The target is the bacterial ribosome maturation factor RimM.

Target sequence: MSEIDVDARLIGIIGKPHGVKGEVIVTLLTDYPNTIKRGNILFFDEKCTRKAEVENIKRLKTKKAAGFLIIKFKGIDNKNNAESFKGINVYRDIRNSPLLKENQYWSDDLIDCSVYTKECIFIGKIKDVEKLVANDNLVVEIESKHYISGNIKNNILYIPATGDYIENIDLKCRKVILKKIPEYI

Starting binder: SSEESELGIELIRLTIIDPEGRIWRIYIIFERNDDGNWDVYILLLYMDPNGDGKLVLRITFTLR

Predicted complex (target, then binder):
């Protein structure tokens, strides 16, 4: 049985605008602010219904500024828009964080997720997550005959858990969508 | 002057460990507003072992 869960964590609070192009100062409320990166989707409510992609991040140059980031969110493009976000809490969904490189608790969450091509063709289910030096691999047990042809031993497909191969991980629906399948052994 | 002093934001961070070993965090944020007063945010968080917290209480007011 699966249920739709939102597991939001409060990671910051937006202060006043920085400059005139939509940047905001964010006070950091997480012990690991370096996990906030360009391309992350962050949310402006605990239910994760209002969101924006991080377009850019700047750090202030002084030691005293370690508790703050300057964030440009995609779609917030001027000072007036940025001003409307003052005082708003910033959350992340811990299940959608970029944990594919550091997925210690995500490996358990990924087991039995269904894997699809970007054309929505079912391939199989994740049996295991294999940790390697450069990246993790998804160990996919193939259940579709469409993708067994010719290059797979023991019905296991290894997919690098990187942005080159993974289009989307949707733990709510327990689905992984691939950009591509590795072309060589 | 430093970039931090020019931001007009001050941050106090307190960590409390209760008798059962749970970690609580209090943030007190003072932000200078356009009127020259202080907007104040007081946040109580219950901290997960992974270093992110859940908001338990938020108090907001302006200090003249």
């Amino acid at each position: 049985m699966s249920e739709i869960d939102v597991d939001a964590r409060l990671i910051g609070i937006i202060g006043k605008p920085h400059g005139v192009k939509g940047e905001v100062i964010v006070t950091l409320l997480t012990d690991y602010p370096n996990t906030i990166k360009r391309g992350n989707i962050l949310f402006f409510d605990e239910k994760c219904t209002r969101k924006a992609e991080v377009e850019n991040i700047k750090r202030l140059k002084t030691k005293k500024a370690a508790g703050f980031l300057i964030i440009k969110f995609k779609g917030i493009d001027n000072k007036n828009n940025a001003e409307s976000f003052k005082g708003i809490n910033v959350y992340r969904d811990i299940r959608n964080s970029p944990l594919l490189k550091e997925n210690q608790y995500w490996s358990d969450d990924l087991i039995d997720c269904s894997v699809y091509t970007k054309e929505c063709i079912f391939i199989g289910k994740i049996k295991d997550v294999e940790k390697l030096v450069a990246n993790d691999n998804l160990v996919v047990e193939i259940e579709s005959k469409h993708y067994i042809s010719g290059n797979i031993k023991n019905n296991i497909l290894y997919i690098p858990a990187t942005g080159d191969y993974i289009e989307n991980i949707d733990l709510k629906c327990r689905k992984v969508i691939l950009k591509k399948i590795p072309e060589y052994i | 002057s430093s970039e931090e002093s020019e931001l007009g934001i001050e941050l106090i961070r307190l960590t409390i460990i209760d008798p059962e070993g749970r970690i609580w965090r209090i943030y007190i944020i003072f932000e200078r507003n356009d009127d020259g007063n202080w907007d104040v945010y007081i946040l109580l968080l219950y901290m997960d072992p992974n270093g992110d917290g859940k908001l338990v209480l938020r108090i907001t007011f302006t200090l003249r």

All structures and outcomes here are computed predictions, with no affinity measurements behind them.

## Trial 1

I23R, Y41W and D48E together strengthen the modelled interaction, and this design becomes the incumbent. Where binder Ile23 had no stable partner, arginine lies against target Trp106 and forms a salt bridge with Asp109. The larger ring at 41 keeps target Ile13 and Gly87 and adds Lys86, while binder Glu48 preserves the bridge to target Arg9. No single edit can take the credit.

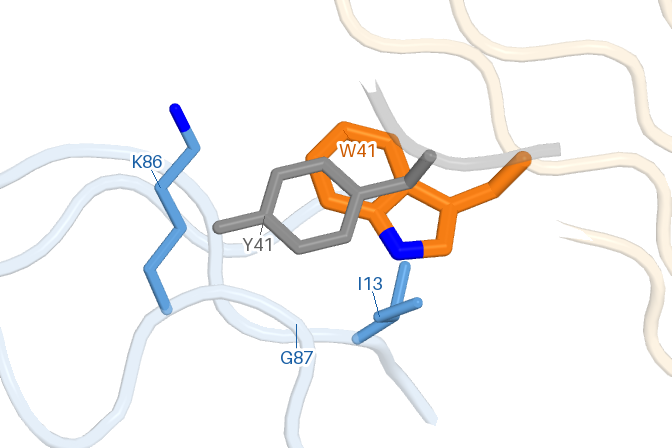
Y41W beside target Ile13, Lys86 and Gly87, with the old side chain gray, the new one orange and target residues blue. Here and below, any dashes link polar atoms that lie close in one sampled model; the discussion ignores those that don't recur across predictions.

## Trial 2

With E31R and K54E, the modelled interaction gets weaker. Binder Glu31 had hydrogen-bonded to the target's Lys16 backbone and paired with Lys86. Arginine loses both, plausibly because a positive charge sits poorly between lysines. Binder Glu54 removes a like-charge pairing with target Arg9 but gains no salt bridge.

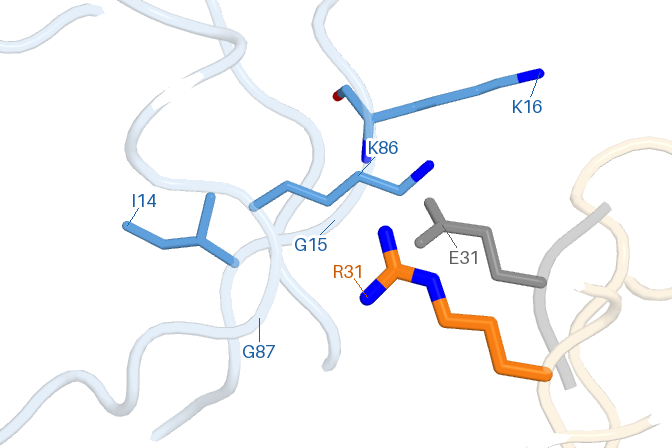
E31R near target Gly15, Lys16 and Lys86.

## Trial 3

L11I and R25E weaken the modelled interaction. Isoleucine at binder position 11 keeps target Phe68 but loses Thr27. Reversing the charge at 25 removes a salt bridge to target Asp31, and binder Arg13 loses its own. Binder Arg23 moves from target Trp106 to Asp31, apparently without compensating.

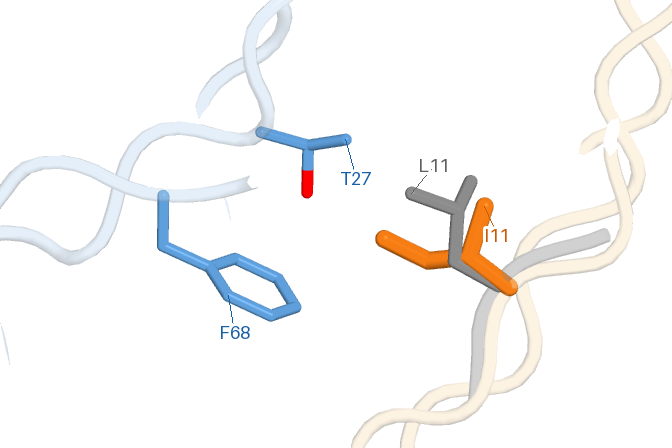
L11I by target Thr27 and Phe68, with the old binder overlaid on the new pose.

## Trial 4

The modelled interaction is much weaker after I9L, L11Q, Y27F and L45V. Binder positions 9 and 27 keep their partners, but Gln11 places a polar amide against target Phe68 and loses Thr27. The shorter Val45 no longer reaches target Leu10, which binder Leu55 also releases. Poorer hydrophobic packing is a likely cause.

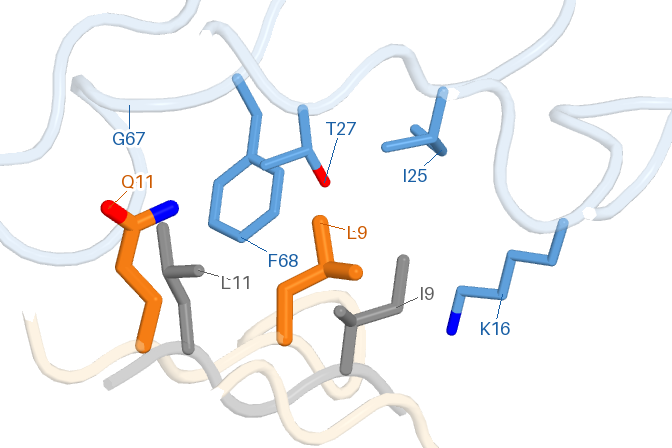
I9L and L11Q around target Ile25, Thr27 and Phe68.

## Trial 5

R25H, E48L and L55R leave the modelled interaction far weaker. Binder His25 offers target Asp31 only a hydrogen bond in place of a salt bridge. Leucine at 48 still touches target Arg9 but cannot pair with its charge, and arginine at 55 only grazes target Leu10, formerly a snug nonpolar partner.

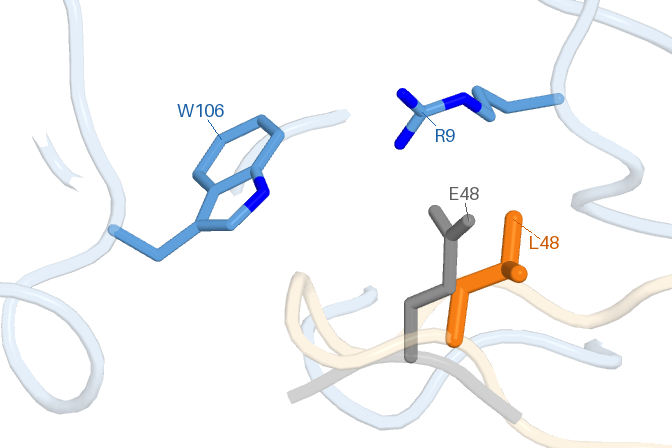
E48L with target Arg9 and Trp106.

## Trial 6

R13E with E48D sharply weakens the modelled interaction. Binder position 13 trades its salt bridge to target Asp31 for a like-charge encounter, which is probably repulsive. The shorter Asp48 still bridges to target Arg9 but no longer rests against it, and nearby binder residues lose target Trp106 and Gln104.

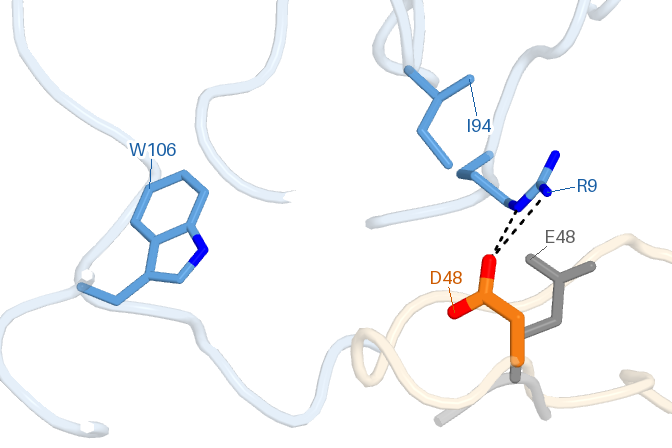
E48D among target Arg9, Ile94 and Trp106.

## Trial 7

R23E, W24Y and E48D give a weaker modelled interaction. Binder Glu23 holds neither target Trp106 nor Asp109, as might be expected of one acid approaching another. Binder Asp48 loses steady contact with target Arg9. Position 24 has no lasting partner with either ring.

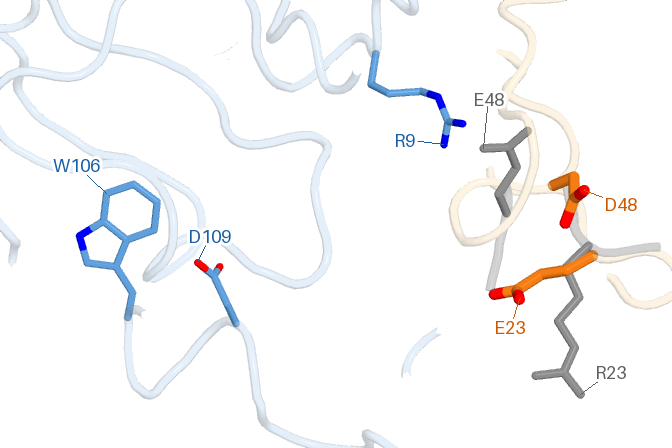
E48D and R23E with target Arg9, Trp106 and Asp109.

## Trial 8

With E3V and W41Y, the modelled interaction gets stronger, making this the incumbent. In the binder's helix, Glu3 only brushed target Thr62, whereas valine makes a nonpolar contact with Ala65. Binder Tyr41 keeps target Ile13 and Gly87 but gives up Lys86, as does binder Glu31. The valine contact may outweigh these losses, though it is not tested alone.

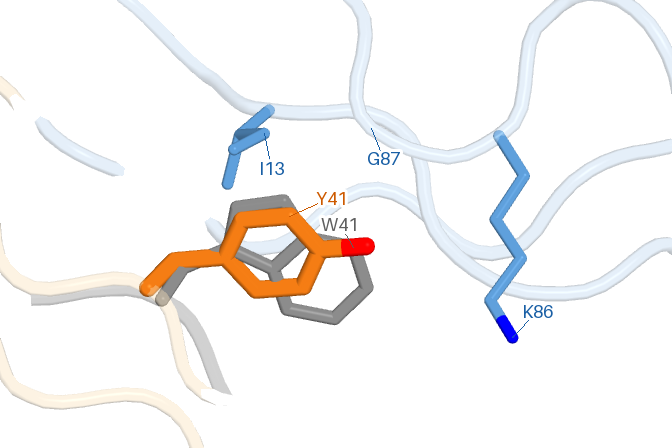
W41Y beside target Ile13, Lys86 and Gly87.

## Trial 9

The modelled interaction weakens greatly with R25L and D52S. Binder Leu25 cannot keep the salt bridge to target Asp31. Asp52 had linked the binder's fourth strand to target Arg9, Thr30 and Arg92; the small, neutral serine merely skims Arg9 and Leu10. The binder shifts, and its Arg23 loses both partners.

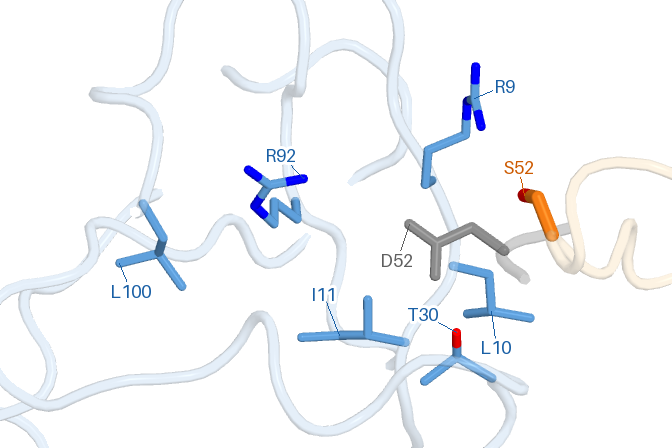
D52S near target Arg9, Thr30 and Arg92.

## Trial 10

L7N, R23L and P49Y make the modelled interaction weaker. Binder Leu23 loses target Trp106 and Asp109. Binder Pro49 had nestled against target Gln104, Tyr105 and Trp106, but the bulkier tyrosine finds no steady partner. In the shifted pose, binder Asn7 touches target Ile25 and lacks the earlier backbone hydrogen bond to Lys16.

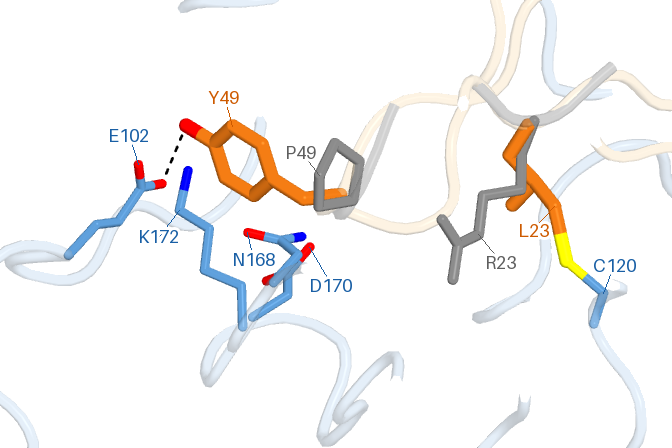
P49Y and R23L with target Glu102, Asn168 and Asp170, the old binder overlaid on the new pose.

## Trial 11

Y41F, D52A and G53A weaken the modelled interaction. Binder Ala52 cannot bond to target Thr30 or Arg92. Position 53 loses its backbone hydrogen bond to target Leu10, perhaps because even a methyl group crowds this close approach. The pose moves, and binder Phe41 meets target Lys86 instead of Ile13 and Gly87.

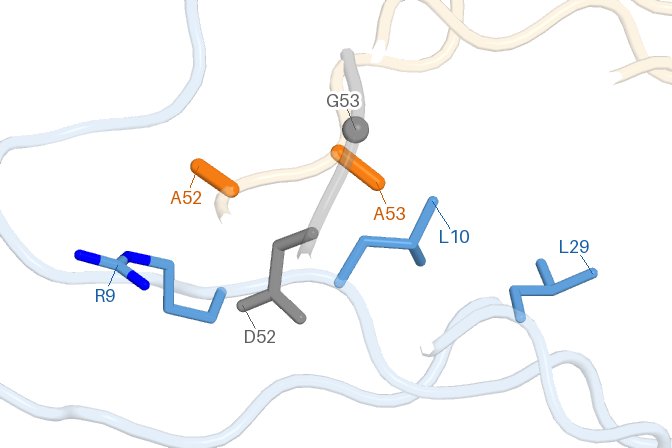
D52A and G53A by target Arg9, Leu10 and Leu29, with the old binder overlaid on the new pose.

## Trial 12

After S1A, L7E, Y27K and R58S, the modelled interaction is far weaker. The complex cannot be placed reliably, so only the old contacts offer clues. Binder Tyr27 had covered target Leu29, a poor neighbour for a charge, and binder Arg58 had hydrogen-bonded to target Gly87 and Asn89, probably beyond a serine's reach.

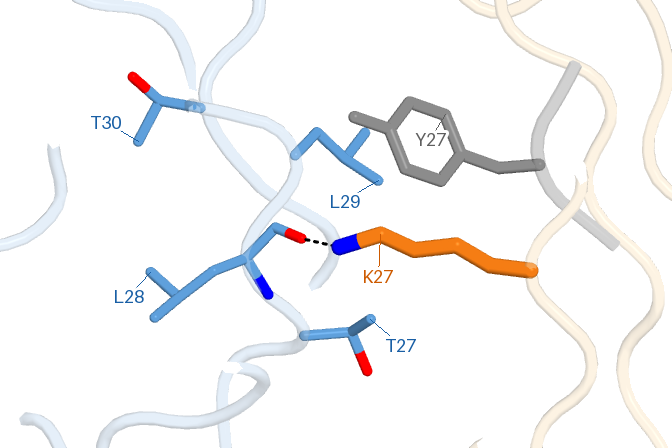
Y27K with target Thr27, Leu28, Leu29 and Thr30.

## Trial 13

E48Q and N50L yield a weaker modelled interaction. Binder Gln48 resembles glutamate in size and touches target Arg9, but lacks the charge for a salt bridge. Binder Asn50 had contacted target Leu100 and bonded to Asn103 backbone to backbone; leucine makes only glancing contacts as the binder repositions.

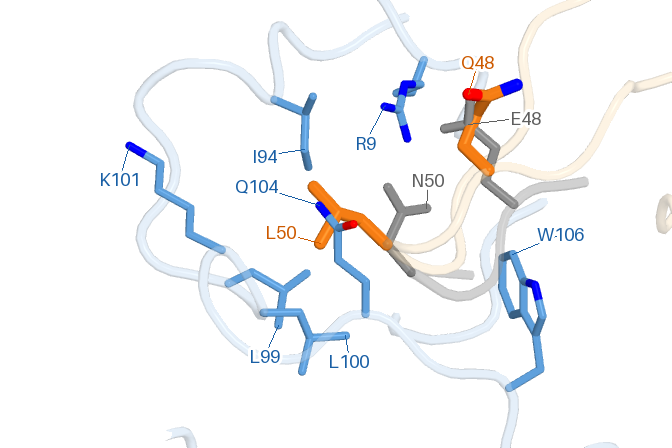
N50L and E48Q around target Arg9, Leu100 and Trp106.

## Trial 14

L11V, W24I, E31L and Y41W strengthen the modelled interaction, and all pass into the new incumbent. Binder Trp41 now spans target Ile13, Ile14, Gly15, Lys86 and Gly87. Binder Leu31 gives up a hydrogen bond but stays against target Gly15 and Lys16, while binder Val11 exchanges target Thr27 for Phe68. Position 24 still has no steady partner. Broader nonpolar coverage may explain the gain, though no edit is isolated.

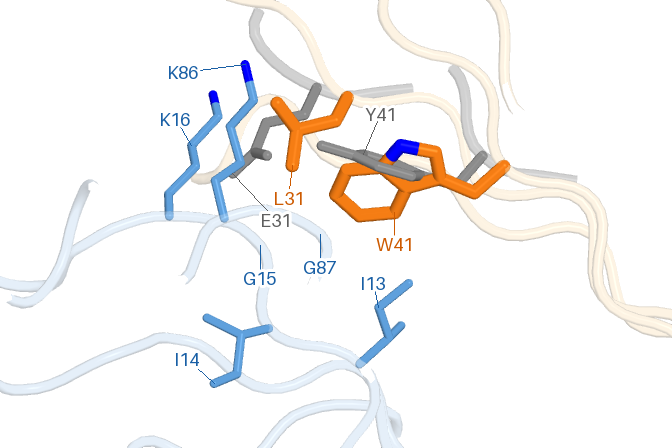
Y41W and E31L beside target Ile13, Gly15, Lys16 and Lys86.

## Trial 15

The modelled interaction becomes much weaker with R25K, W41V and L55I. No dependable pose emerges, leaving the cause uncertain. Valine at binder position 41 is probably too small to cover the tryptophan's patch. The other edits keep their chemical character but reshape the side chains that met target Asp31 and Leu10.

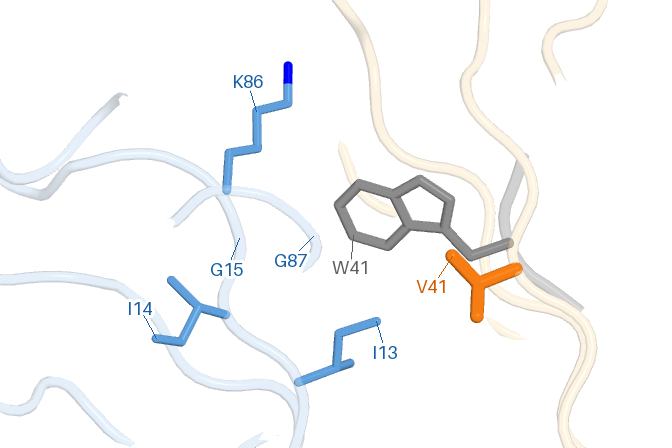
W41V with target Ile13, Gly15, Lys86 and Gly87.

## Trial 16

I29L, L45F, E48D and G51D greatly weaken the modelled interaction. Binder Gly51 had made backbone hydrogen bonds to target Thr30 and Asp31; aspartate loses both and touches Ile94 instead. Binder Asp48 loses target Arg9. Binder position 29 moves from target Thr27 to Ile13, while 45 keeps target Leu10.

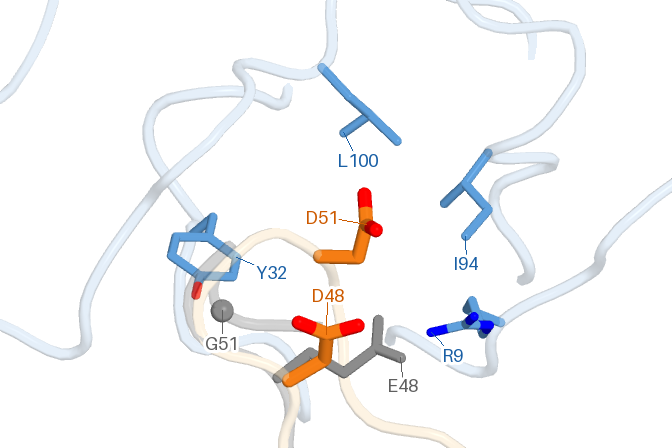
G51D and E48D near target Arg9, Tyr32 and Ile94, with the old binder overlaid on the new pose.

## Trial 17

With V11Q and E48I, the modelled interaction gets far weaker. Binder Gln11 still meets target Phe68, and binder Ile48 still meets target Arg9, but the salt bridge is gone. Neighbouring binder contacts with target Phe68 and Lys16 also disappear. A polar group at an oily site and an oily group at a charged site plausibly both cost.

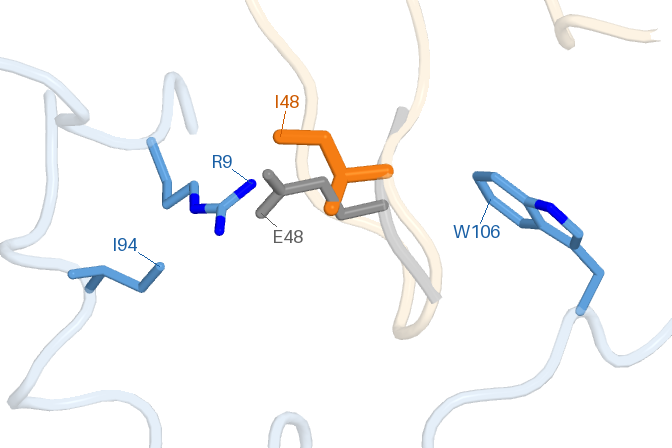
E48I among target Arg9, Ile94 and Trp106.

## The best design

The best design is the incumbent from trial 14, with a much stronger modelled interaction than the start and a confidently predicted interface. It carries E3V, L11V, I23R, W24I, E31L, Y41W and D48E.

Final binder: SSVESELGIEVIRLTIIDPEGRRIRIYIIFLRNDDGNWDVWILLLYMEPNGDGKLVLRITFTLR

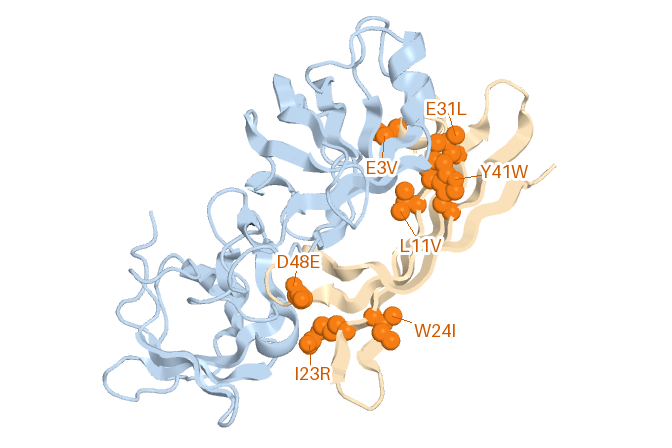
The final complex, with the target pale blue, the binder pale orange and side chains that differ from the start as orange spheres.

## What RimM wants from a binder

Because edits came in groups, these preferences are inferred. The predictions favor matched charges: binder Arg13 and Arg25 for target Asp31, binder Arg23 for target Asp109 and Trp106, binder Glu48 for target Arg9, and binder Asp52 for target Arg92 and Thr30. Every design that replaces Glu48 fares worse, even with aspartate.

They also favor a large aromatic at binder position 41, tryptophan or tyrosine, over target Ile13 and Gly87. Nonpolar binder side chains suit position 3 by target Ala65, 11 by Phe68, 31 by Gly15 and Lys16, and 45 and 55 by Leu10. Binder Gly51 and Gly53 allow backbone hydrogen bonds to the target, and Pro49 sits against target Trp106.

The predictions argue against reversing or removing the paired charges, placing polar groups on the hydrophobic patches, shrinking position 41 to valine, and adding side chains to the two glycines.